The target is a DUF3284 domain-containing protein.

Target sequence: MITISKQYNFKANDFFDYLDRQLIESIKKARNNDMPVVLKSGTEYEQSGAKVKITEYERGKVYAAHFTSNRFDIIIKYLTEDNDEGVKITFSEEMLHFERQQHSKLQTMFYNWQLKMGANKELKRMADNVYANMAA

Starting minibinder sequence: SPEEETKRERARDLQEAIDRVEELGDDEDSRELLEFLRAAKADVGAGEIMYNVVRHAYLAWLEERQ

All structures and binding effects described here come from computational prediction, not from laboratory measurement.

## Mutant 1

Binder H56 packs against target I74, E93, E94, M95 and L115 and hydrogen-bonds to E93 and Y111. Binder E63, also on helix 3, touches target F98, H103, Q107 and Y111. Should H56->F with E63->Y go into affinity maturation?

Prediction: Optional; binding seems unaffected. F56 keeps the packing without the hydrogen bonds, while the new tyrosine adds hydrogen bonds to target T108 and, through backbone, H103. The substitutions may each be neutral, or may offset one another.

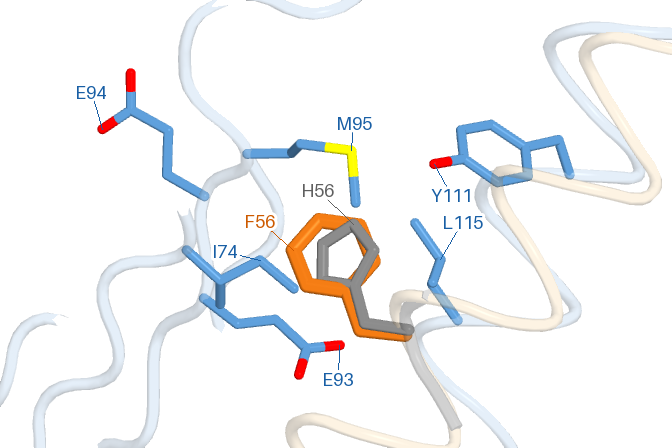
H56->F beside target I74, E93, M95 and Y111, with the old side chain gray, the new one orange and target residues blue. Throughout, dashed lines are the polar contacts of just the one model drawn; the discussion ignores those that don't recur across predictions.

## Mutant 2

Binder F36, on helix 2, rests against target S48 and F72. Does F36->R raise binding?

Prediction: It doesn't; binding is flat. Arginine touches target G49 and F72 and hydrogen-bonds to the S48 backbone. Its long side chain plausibly substitutes for the ring's packing.

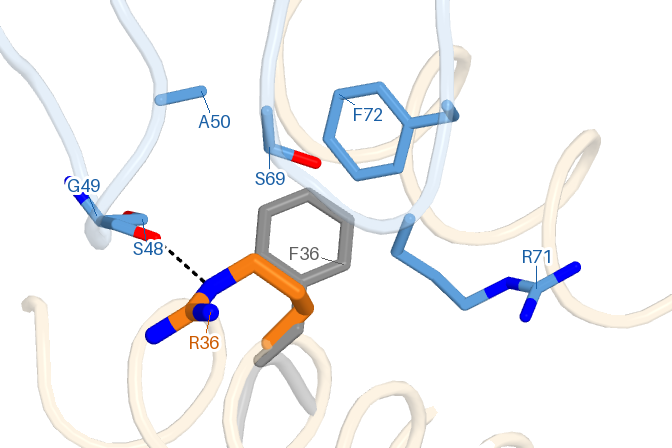
F36->R near target S48, G49, R71 and F72.

## Mutant 3

Binder M50, on helix 3, contacts target Q47 and F67. Is the binder worse than the parent sequence after M50->H?

Prediction: No, it binds about the same. Histidine loses target Q47 but keeps F67, which suggests that a ring can be accommodated here.

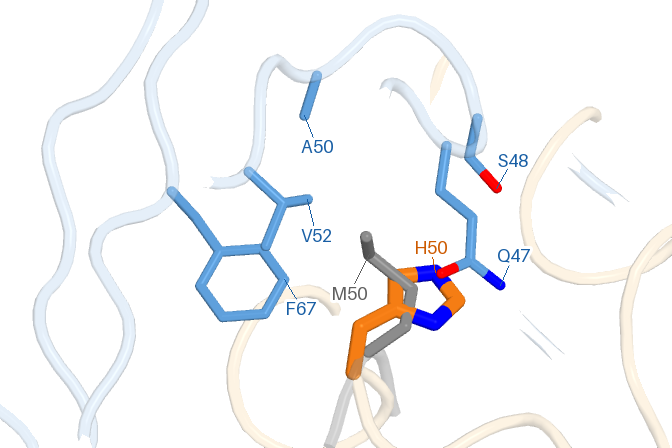
M50->H near target Q47, S48, A50 and F67.

## Mutant 4

On helix 3, binder N52 hydrogen-bonds to target Y78 and lies against F91 and E122. Is the N52->F mutant a stronger binder?

Prediction: No, it is weaker. Phenylalanine adds contacts with target A119 and M126 but cannot bond to Y78. Mutant 2 loses that bond harmlessly, so the likelier problem is a bulky nonpolar ring beside the charged target E122.

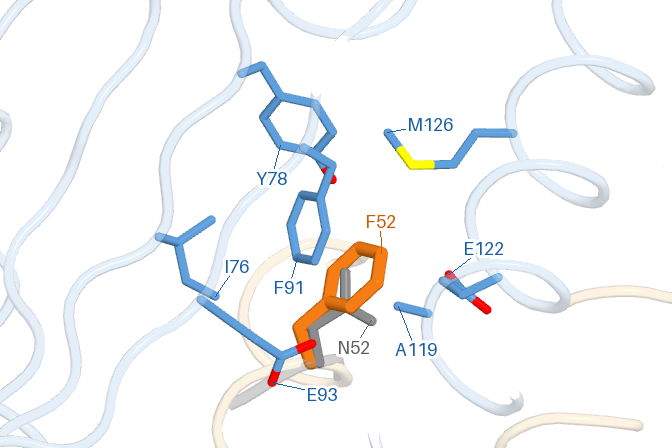
N52->F among target Y78, F91, A119, E122 and M126.

## Mutant 5

Binder R10, on helix 1, forms a salt bridge with target E122. Would R10->Y be a step backward?

Prediction: No, a step forward, and it joins the parent sequence. Tyrosine hydrogen-bonds to target E122 and packs against both E122 and R125. Elsewhere, binder I49 gains contact with target M126. A polar bond combined with ring packing may suit this spot better than a flexible charge pair.

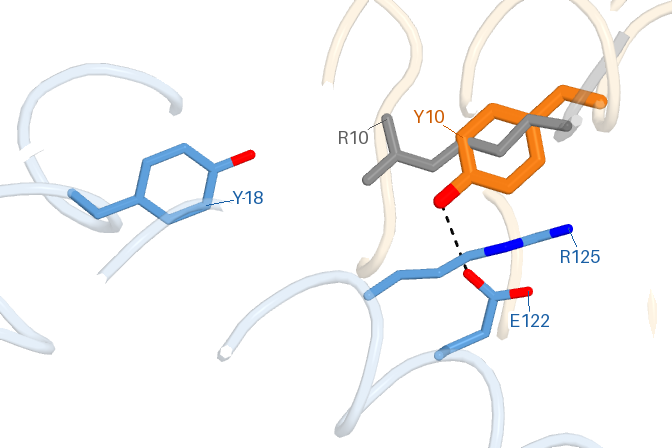
R10->Y beside target Y18, E122 and R125.

## Mutant 6

Binder A57 sits within helix 3, against target F72. Does A57->G help or hurt?

Prediction: It hurts binding badly. Glycine loses target F72 and only grazes I74 and M95. Removing the methyl group probably leaves a hydrophobic gap, and glycine's flexibility may also destabilize the helix.

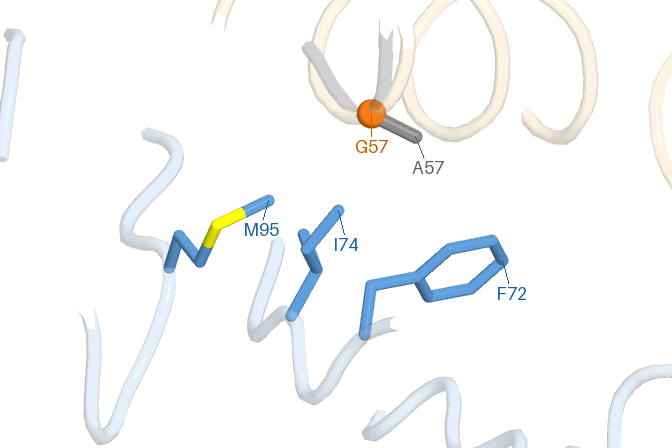
A57->G near target F72, I74 and M95.

## Mutant 7

Binder V53, on helix 3, nestles among target F67, F72, I74 and I76. Should V53->I go into affinity maturation?

Prediction: No; it seems to undermine binding. Isoleucine loses target I76, and binder I49 loses target Y63, Y78 and M126. The pocket appears so snug that an extra carbon disturbs the neighboring packing.

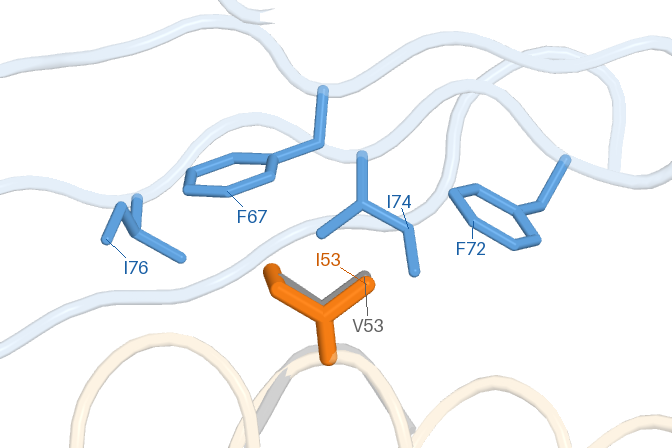
V53->I among target F67, F72, I74 and I76.

## Mutant 8

Binder E9, on helix 1, forms a salt bridge with target R125, while binder V53 fills the pocket lined by target F67, F72, I74 and I76. Does E9->W with V53->L raise binding?

Prediction: It doesn't; it lowers it sharply. The binder cannot be placed reliably on the target, so there are no contacts to interpret. A lost salt bridge and a poorly fitting leucine are both plausible causes, but their effects cannot be separated.

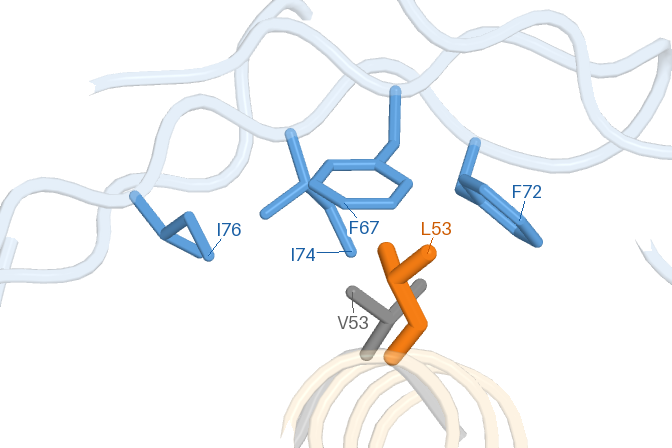
V53->L with target F67, F72, I74 and I76.

## Mutant 9

Early in helix 3, binder I49 touches target L19, Y63, F67, Y78 and M126, and binder M50 touches target Q47, S48 and F67. Is the binder worse than the parent sequence after I49->H and M50->E?

Prediction: Yes, it binds worse. H49 hydrogen-bonds to target Y63 and trades L19, Y78 and M126 for L23 and I76. E50 keeps target Q47 and F67. Burying polar groups on this largely hydrophobic surface is probably costly, though either substitution could be responsible.

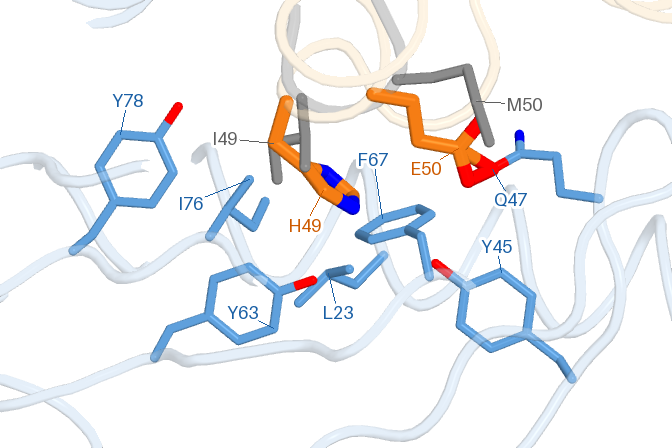
I49->H and M50->E among target L23, Q47, Y63, F67 and I76.

## Mutant 10

In the parent sequence, T6 on helix 1 only brushes target R125 and N129. Is the T6->R mutant a stronger binder?

Prediction: Yes, stronger, and it becomes the parent sequence. R6 packs against target R125, and binder E9 gains a salt bridge with target K121, although binder E3 loses its contacts with target R21 and N129. Arginine's reach may outweigh the repulsion between like charges.

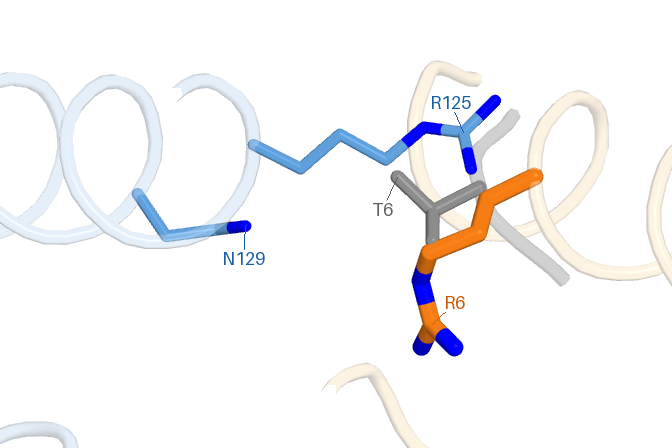
T6->R beside target R125 and N129.

## Mutant 11

Binder Y10 leans on target E122 and hydrogen-bonds to it. Would Y10->F be a step backward?

Prediction: Yes, binding worsens. Phenylalanine makes no lasting contact with the target, and the salt bridge from binder E9 to target K121 disappears. Only the hydroxyl is removed, so its hydrogen bond likely holds the ring in place.

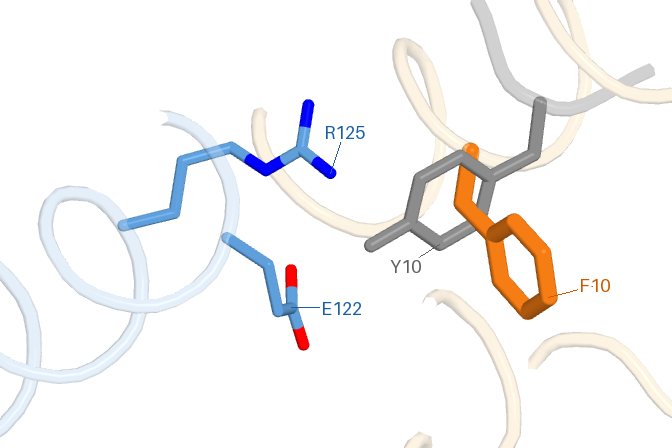
Y10->F beside target E122 and R125.

## Mutant 12

Binder E48, near the start of helix 3, hydrogen-bonds to target Y18 and packs against Y18, E122, R125 and M126. Does E48->L help or hurt?

Prediction: It hurts binding. Leucine merely skims target Q22 and E122. This partly polar site seems to need a hydrogen-bonding group, and glutamate serves despite the nearby negative charge of target E122.

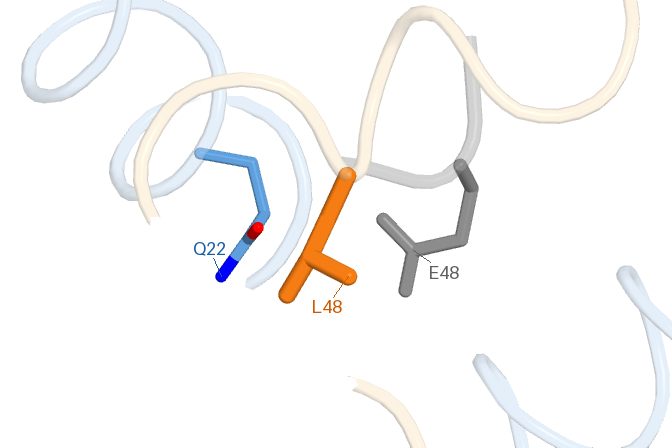
E48->L near target Q22, with the old binder laid onto the new pose.

## Mutant 13

Binder E9 forms salt bridges with target K121 and R125, and binder D29, on helix 2, touches target R71. Should E9->D with D29->T go into affinity maturation?

Prediction: No; the pair seems to weaken binding. The shorter D9 keeps target R125 but loses K121, and T29 scarcely reaches target R71. Poorer charge pairing at either site could explain the decline.

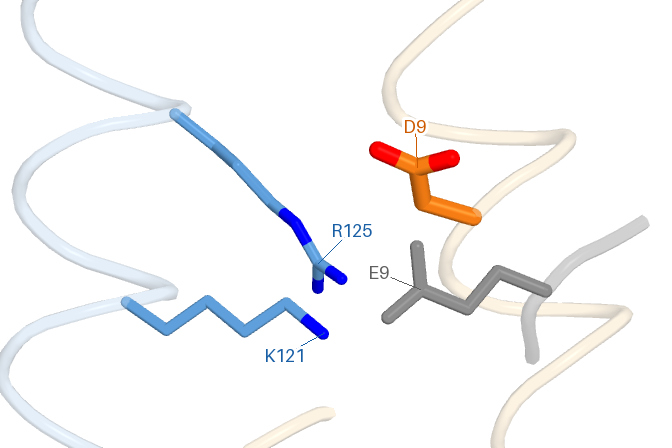
E9->D beside target K121 and R125.

## Mutant 14

Binder A46, in the loop before helix 3, lightly touches target Q47 and S48. Binder M50 lies against target Q47, S48 and F67. Does A46->I with M50->F raise binding?

Prediction: It does, and both enter the parent sequence. F50 keeps methionine's partners and adds target A50, while I46 only grazes target Q47. Binder E48 and I49 also gain hydrogen bonds to target Q22. The contacts point to broader packing by the ring, but neither substitution is tested alone.

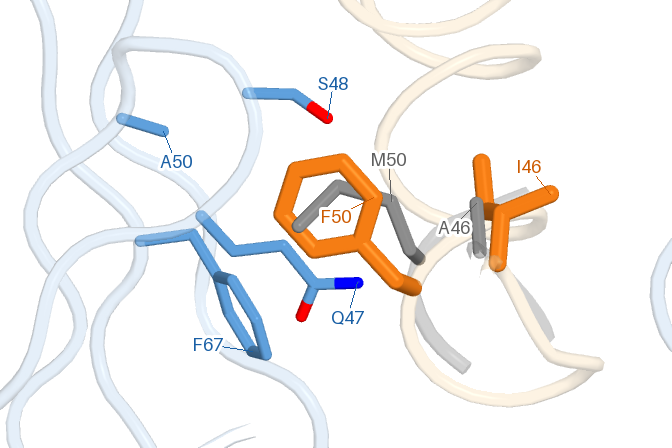
M50->F and A46->I near target Q47, S48, A50 and F67.

## Mutant 15

Binder E9 still pairs with target K121 and R125. Is the binder worse than the parent sequence after E9->D alone?

Prediction: No, it binds about the same. D9 keeps only the bridge to target R125, so the one to K121 seems dispensable. This casts suspicion on D29->T in mutant 13, although the parent sequence has changed since then.

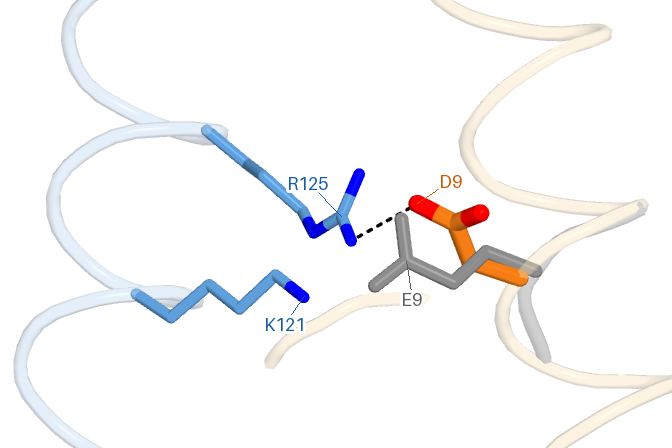
E9->D with target K121 and R125.

## Mutant 16

Binder H56 hydrogen-bonds to target E93 and Y111 while packing against I74, E94, M95 and L115. Binder E63 contacts target F98, R100, H103 and Y111. Is the mutant with H56->R and E63->F a stronger binder?

Prediction: No, it binds about as well, and the parent sequence stays. R56 forms a salt bridge with target E93 and keeps the Y111 bond. F63 trades target F98 and R100 for Q107 and T108. The new interactions appear to be worth about as much as the old.

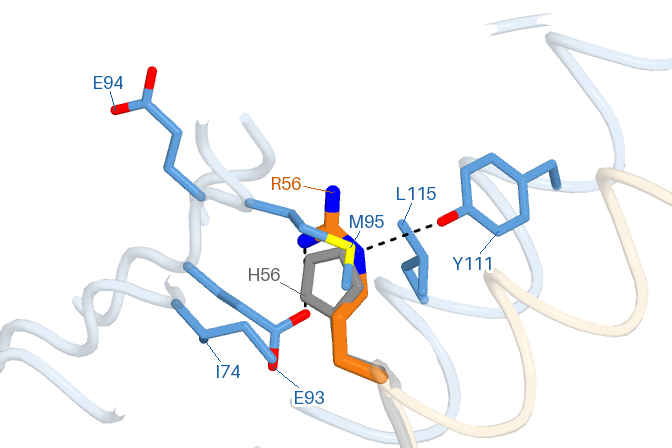
H56->R among target I74, E93, M95, Y111 and L115.

## The final design

The best design is mutant 14, which carries T6->R, R10->Y, A46->I and M50->F and is predicted to bind far better than the starting sequence.

Final sequence: SPEEERKREYARDLQEAIDRVEELGDDEDSRELLEFLRAAKADVGIGEIFYNVVRHAYLAWLEERQ

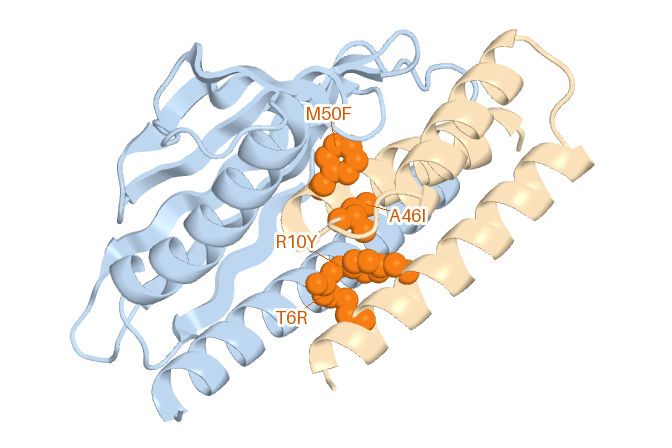
The whole final complex, with the target pale blue, the binder pale orange and side chains that differ from the start as orange spheres.

## What this target wants

The predictions favor a closely fitted hydrophobic face on binder helix 3. Valine at 53 suits the pocket formed by target F67, F72, I74 and I76, and alanine at 57 rests on target F72. Binder I49 and F50 extend this face, with F50 favored in combination with I46.

Around that core, the predictions favor specific polar groups: binder E48 bonding to target Y18 and Q22, a compact N52, and a tyrosine at 10 whose hydroxyl reaches target E122. A long arginine at binder position 6 and an acid at 9 both engage target R125, and binder D29 is probably worth keeping opposite target R71. Binder position 36 tolerates arginine, and 56 and 63 tolerate the paired substitutions tried, without predicted gain.

The predictions argue against glycine at binder position 57, a larger side chain at 53, phenylalanine at 10 or 52, and leucine at 48. Making 49 and 50 polar together is also disfavored.